The starting design was a 126-residue nanobody, set against a mostly helical face of a polymerase nucleotidyl transferase domain-containing protein from unclassified Bacteroidota. All structures and binding outcomes here were computed, and none came from an assay.

Target sequence: MLNKQKIFQILLSNNENLKEFGIKKIGLFGSFTRNEQTTNSDIDFLIEFLPGRKTFDNYMDLYFYLKTLFNKEIDLKTVKSLPLNRNFTKTVLNEVEYATL

Starting nanobody, numbered sequentially rather than by an antibody scheme: DVQLVESGGGLVQAGGSLRLSCAASGFTFSDYAMYWGRQAPGKGREWVSGIFKGGRIKAYASSVKGRFTISRDNAKNTLYLQMNNLKPEDTALYYCVKILEFYFLSNGKISAYEYWGQGTQVTVSS

The binder's Tyr35, Trp47, Ile99, Phe102 and Ala112 gathered around the target's Phe64. CDR2 lay along the target's Tyr65 and the helix bearing Asn17, Glu20 and Phe21, while CDR3 reached its Phe56, Tyr59, Met60 and Tyr63. Each step was compared with the parent, the best design up to then.

The first step changed tyrosine 35 to methionine, in CDR1, and our calculations indicated that this strongly disfavored complex formation. The tyrosine had rested against the target's Phe64, whereas the variant had no reliable placement. A flexible chain was probably a poor substitute for a flat ring.

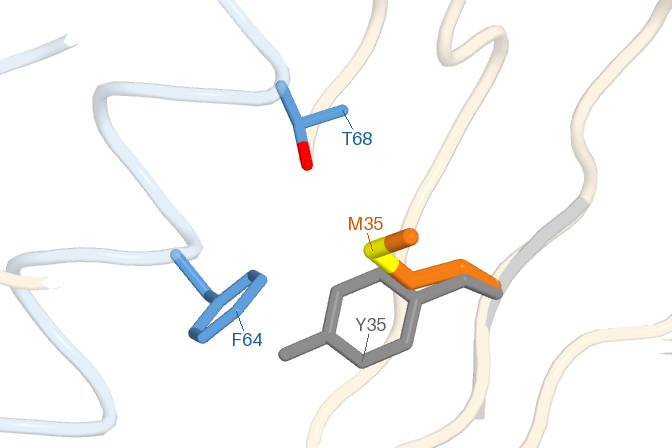
Tyrosine 35 to methionine, laid onto the parent's pose by target Phe64 and Thr68, with the old side chain gray, the new orange and the target blue. These views use one predicted model apiece and draw its polar contacts as dashes; only those that persist from model to model count as bonds in the text.

With arginine 56 changed to tyrosine, in CDR2, the binder likely ranked below the parent. The arginine's salt bridge to the target's Glu20 was no longer possible, and the variant's pose was too uncertain to show why it suffered.

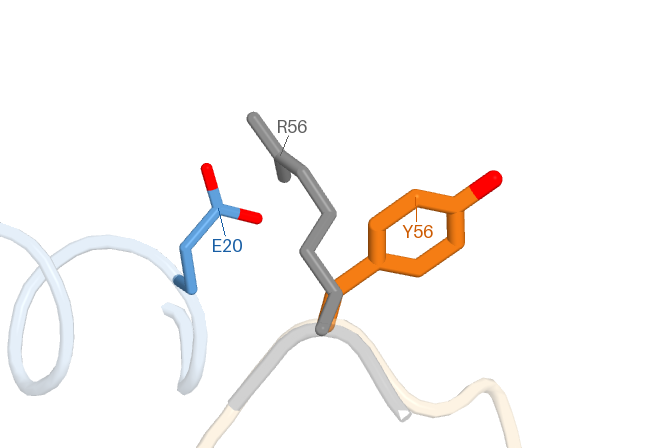
Arginine 56 to tyrosine, near target Glu20.

Against the parent, the arginine 56 to leucine variant won on predicted affinity and became the new parent. Leucine gave up the same salt bridge and made no lasting contact with the target. The charge pair was evidently dispensable, so its loss alone could not account for the tyrosine result. The contacts did not explain the gain.

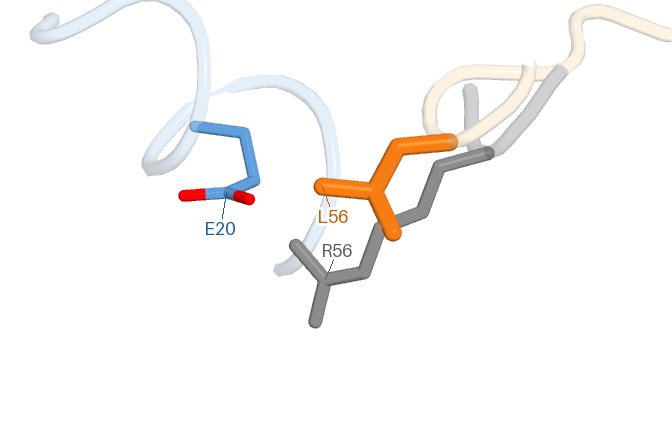
Arginine 56 to leucine, near target Glu20.

Our calculations indicated that changing alanine 112 to threonine, in CDR3, heavily disfavored binding. Alanine's methyl group had touched the target's Phe64, and with threonine no dependable pose emerged. The spot may have been too tight for a branched, partly polar side chain.

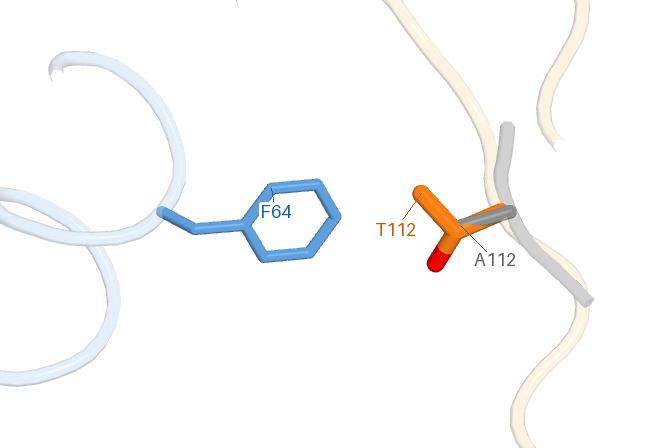
Alanine 112 to threonine, laid onto the parent's pose by target Phe64.

With isoleucine 57 to methionine in CDR2 and lysine 109 to tyrosine in CDR3, the binder likely ranked far below the parent. Ile57 had nestled among the target's Asn17, Glu20, Phe21 and Tyr65, and Lys109 had formed a salt bridge with Asp42 in a target loop. The variant could not be placed reliably, and either swap might have been responsible.

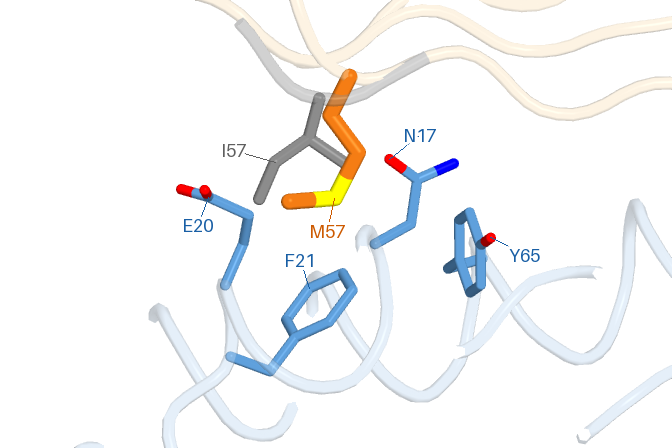
Isoleucine 57 to methionine, with target Asn17, Glu20, Phe21 and Tyr65.

Against the parent, the phenylalanine 52 to tyrosine variant lost badly on predicted affinity. This CDR2 ring kept its packing on the target's Asp61 and Tyr65, and added a contact with Phe21 and a hydrogen bond to the Tyr65 backbone. The extra contacts did not explain the loss, though burying a hydroxyl can cost more than its hydrogen bond repays.

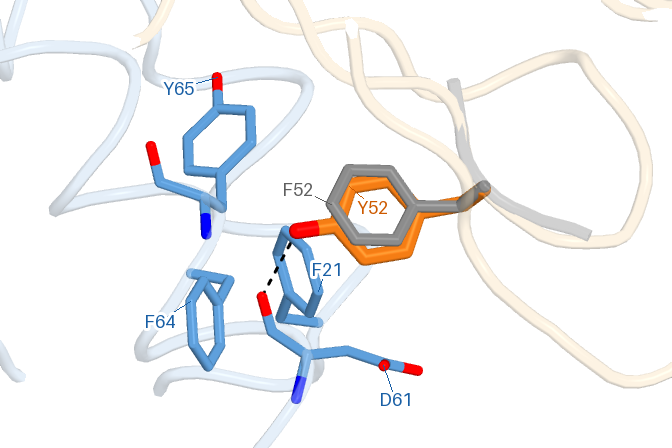
Phenylalanine 52 to tyrosine, with target Phe21, Asp61, Phe64 and Tyr65.

The next step combined leucine 100 to aspartate with phenylalanine 102 to lysine, both in CDR3, and was calculated to disfavor the complex strongly. Leu100 had made no persistent target contact, while Phe102 had lain on the target's Met60 and Phe64. No trustworthy pose remained. A charge on that hydrophobic patch was a plausible cause, but the aspartate could also have disturbed the loop.

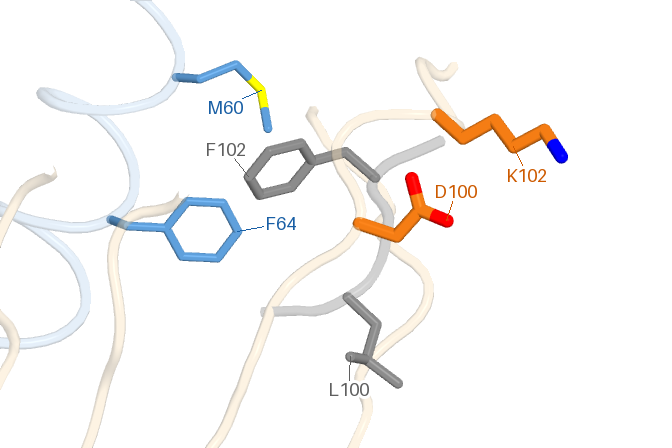
Phenylalanine 102 to lysine and leucine 100 to aspartate, with target Met60 and Phe64.

With glutamate 101 to serine and phenylalanine 102 to valine, the binder likely ranked above the parent, and both swaps were carried forward. Neither residue at 101 engaged the target steadily, and valine preserved the packing on the target's Met60 and Phe64. A small hydrophobic side chain therefore seemed sufficient at 102, although the gain could not be assigned to either swap alone.

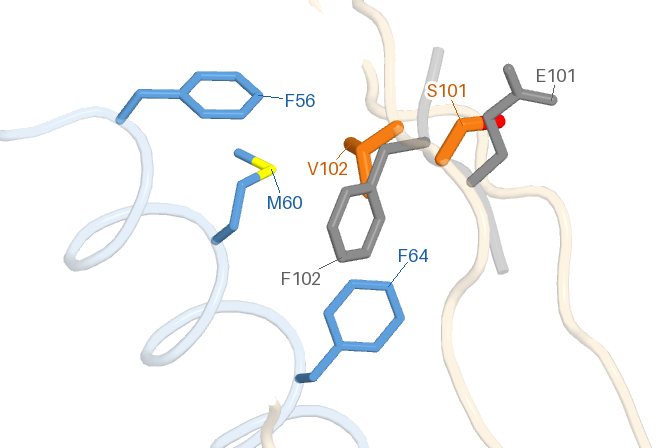
Phenylalanine 102 to valine and glutamate 101 to serine, with target Phe56, Met60 and Phe64.

Against the parent, the tyrosine 35 to histidine variant was predicted to lose a great deal of affinity. The packing on the target's Phe64 gave way to an uncertain pose. Histidine is aromatic, but its ring was perhaps too small and polar for this site.

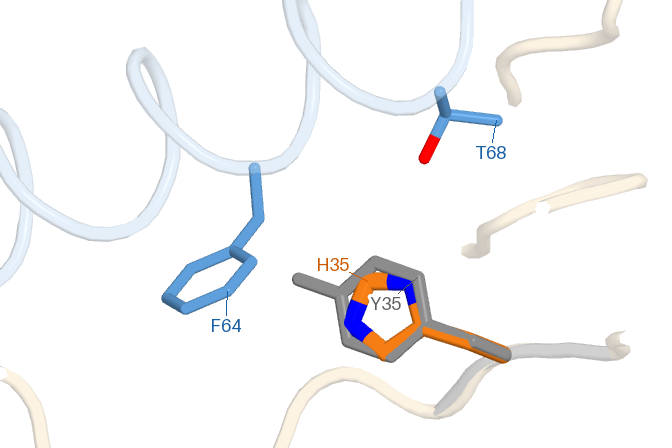
Tyrosine 35 to histidine, laid onto the parent's pose by target Phe64 and Thr68.

Our calculations indicated that tyrosine 35 to isoleucine, together with phenylalanine 52 to asparagine, sharply disfavored complex formation. This removed the ring facing the target's Phe64 and the ring on its Asp61 and Tyr65, and left no credible pose. The cost could not be divided between them.

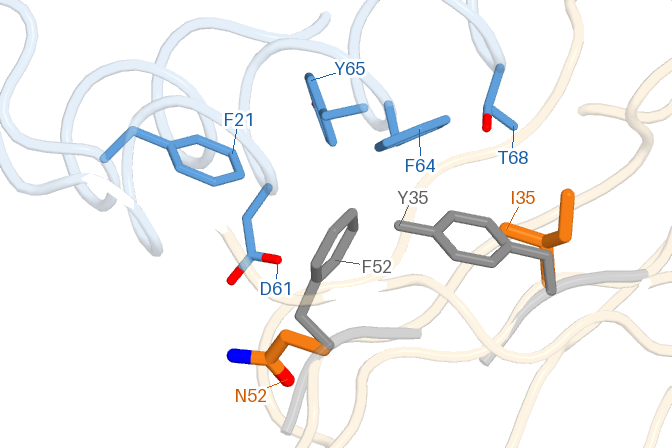
Tyrosine 35 to isoleucine and phenylalanine 52 to asparagine, laid onto the parent's pose by target Phe21, Asp61, Phe64, Tyr65 and Thr68.

With isoleucine 57 changed to histidine, the binder likely fell far below the parent. Histidine touched and hydrogen-bonded to the target's Glu20, but gave up isoleucine's packing on Asn17, Phe21 and Tyr65. The backbone hydrogen bond between the binder's Lys58 and the target's Asn17 also disappeared. The polar contact was apparently a poor trade for a hydrophobic side chain bridging two helices.

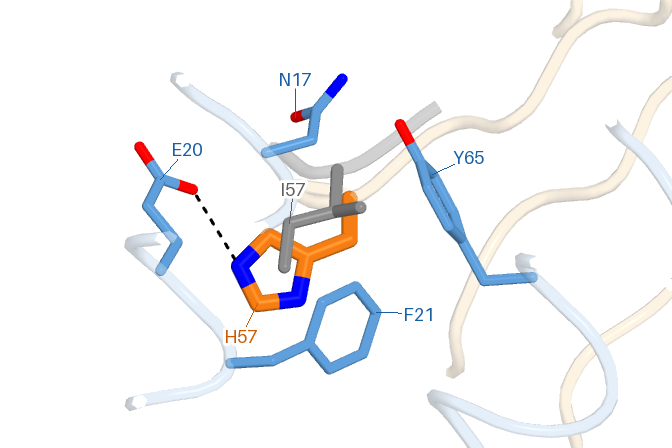
Isoleucine 57 to histidine, with target Asn17, Glu20, Phe21 and Tyr65.

Against the parent, the lysine 58 to arginine variant roughly tied on predicted affinity and was not kept. Both CDR2 residues made the backbone hydrogen bond to the target's Asn17, which presumably depended little on which basic side chain was attached.

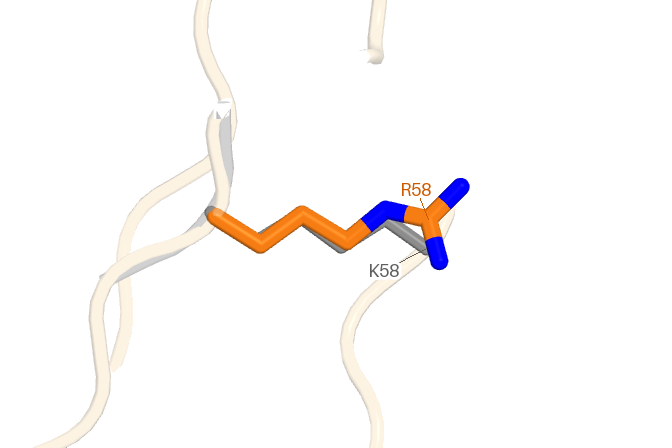
Lysine 58 to arginine, with no target residue close enough to be drawn.

Our calculations indicated that changing tyrosine 35 to phenylalanine favored complex formation, and this variant became the parent. The ring still lay against the target's Phe64, and only the hydroxyl was gone. With the contact unchanged, the benefit may have come from no longer burying a polar group.

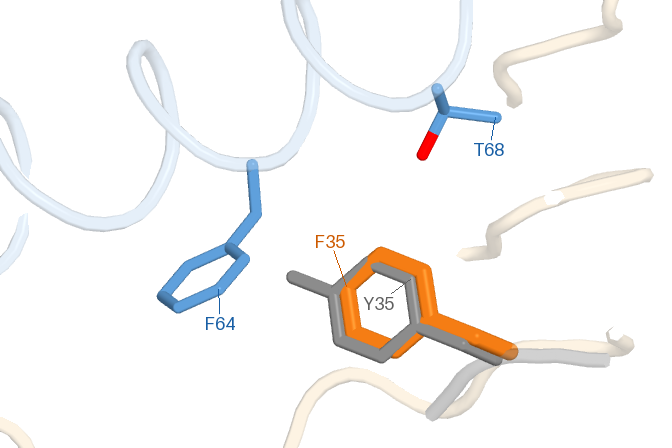
Tyrosine 35 to phenylalanine, with target Phe64 and Thr68.

With phenylalanine 35 changed to arginine, the binder likely ranked far below the parent. A long, charged side chain replaced the ring on the target's Phe64, and the pose became unreliable, as would be expected at a hydrophobic site shielded from water.

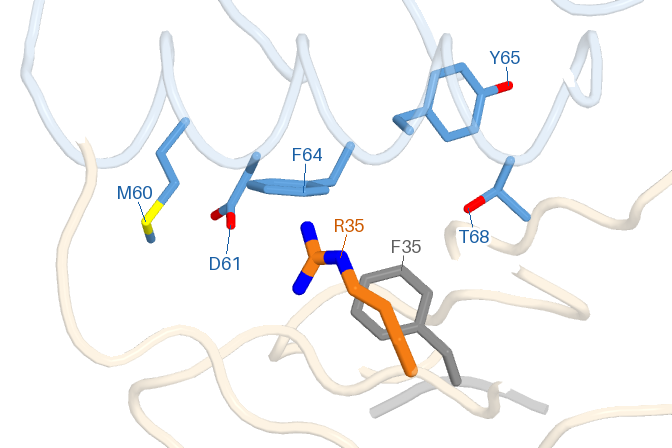
Phenylalanine 35 to arginine, with target Met60, Asp61, Phe64, Tyr65 and Thr68.

Against the parent, the phenylalanine 35 to glutamate variant lost heavily on computed affinity. It too lacked a dependable pose, suggesting that neither charge could stand in for a ring beside the target's Phe64.

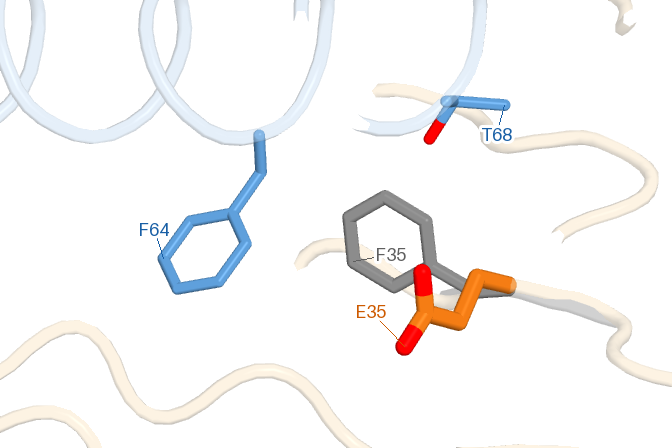
Phenylalanine 35 to glutamate, laid onto the parent's pose by target Phe64 and Thr68.

Pairing phenylalanine 35 to isoleucine with lysine 58 to glutamine was calculated to disfavor binding strongly. With the pose uncertain, neither the packing on the target's Phe64 nor the bond to its Asn17 could be confirmed. Losing the ring was the likelier cause, since Lys58 had bonded through the backbone, but isoleucine was never tested alone at 35.

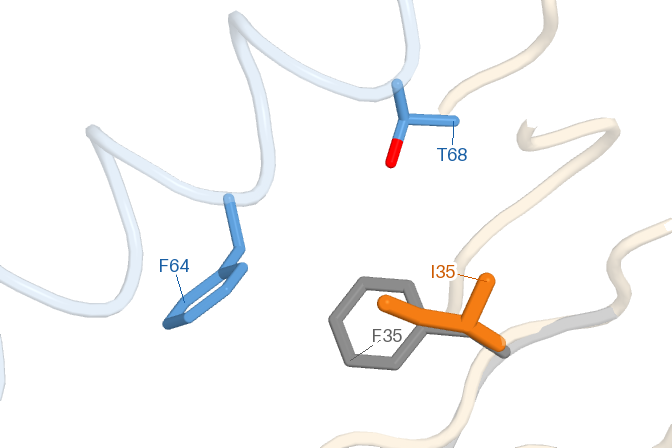
Phenylalanine 35 to isoleucine, laid onto the parent's pose by target Phe64 and Thr68.

With phenylalanine 52 to tyrosine and valine 102 to alanine, the binder likely ranked far below the parent. In that parent, Phe52 had sat on the target's Asp61 and Tyr65, and Val102 had touched its Phe56 as well as Met60 and Phe64. The variant found no convincing pose, and both the added hydroxyl and the shortened side chain were suspects.

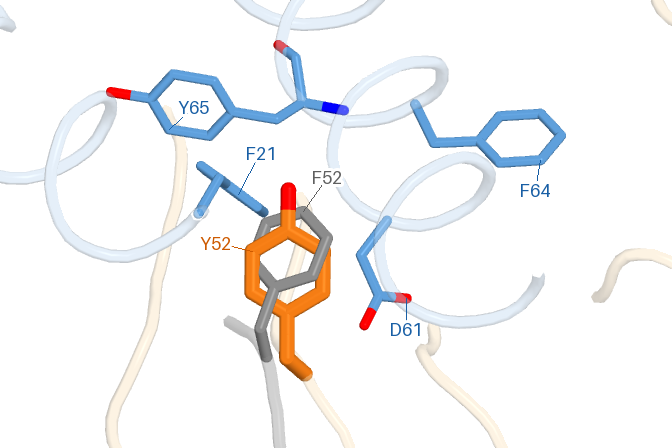
Phenylalanine 52 to tyrosine, with target Phe21, Asp61, Phe64 and Tyr65.

Against the same parent, the variant with only phenylalanine 52 to tyrosine lost on predicted affinity. It retained the packing on the target's Asp61 and Tyr65 and hydrogen-bonded to both backbones, so again the hydroxyl seemed not to repay its burial. The loss was milder than in the preceding step, implying that alanine at 102 had added to the damage.

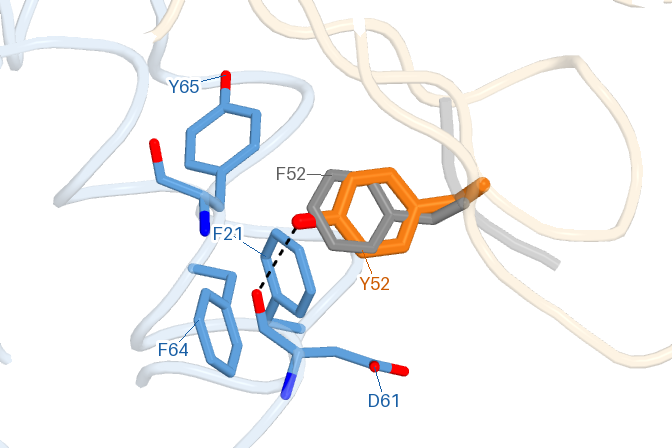
Phenylalanine 52 to tyrosine alone, with target Phe21, Asp61, Phe64 and Tyr65.

Our calculations indicated that changing isoleucine 110 to leucine, in CDR3, was about neutral toward complex formation, and the parent stayed. Leucine kept the packing on the target's Tyr59 and Tyr63 and the backbone hydrogen bond to Tyr63, while trading Met60 for Phe64. This patch appeared to accept either branching pattern.

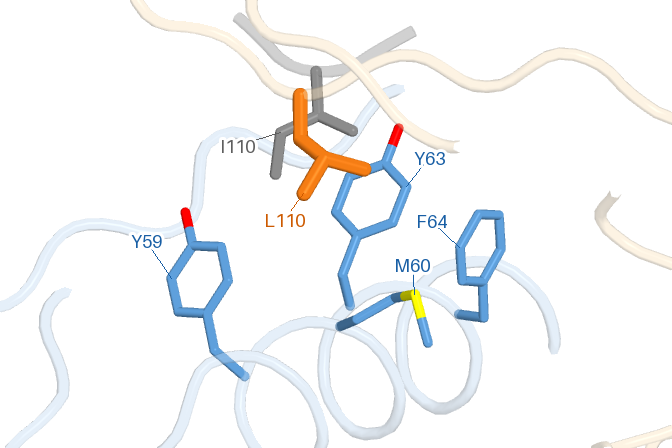
Isoleucine 110 to leucine, with target Tyr59, Met60, Tyr63 and Phe64.

The best design overall carried tyrosine 35 to phenylalanine, arginine 56 to leucine, glutamate 101 to serine and phenylalanine 102 to valine. It was predicted to bind far better than the start, with a confidently modelled interface that also included a salt bridge from its Lys53 to the target's Asp57.

Final sequence: DVQLVESGGGLVQAGGSLRLSCAASGFTFSDYAMFWGRQAPGKGREWVSGIFKGGLIKAYASSVKGRFTISRDNAKNTLYLQMNNLKPEDTALYYCVKILSVYFLSNGKISAYEYWGQGTQVTVSS

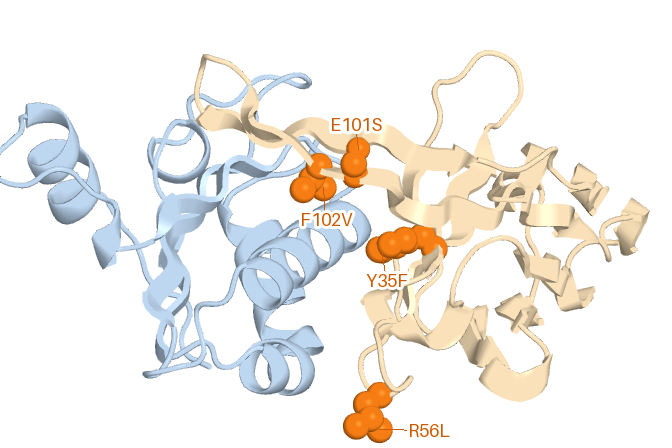
The final complex, with the target pale blue, the binder pale orange and the side chains that differ from the start as orange spheres.

Taken together, the predictions favored a close hydrophobic fit around the target's Phe64. On the binder, that meant a six-membered aromatic ring at 35, preferably phenylalanine, and a small alanine at 112. Valine served at 102, and isoleucine or leucine at 110. Toward the target's Tyr65, the predictions favored phenylalanine at 52 and isoleucine at 57. Position 58 accepted lysine or arginine, and 56 did best as leucine, without a salt bridge. The binder's Trp47, Ala59, Lys65, Ile99 and Phe104 also met the target but were never varied, and Lys109 was never tested alone. The predictions argued against charge or loss of the ring at 35, a hydroxyl at 52, tyrosine at 56, threonine at 112, and trading the packing at 57 for a hydrogen bond.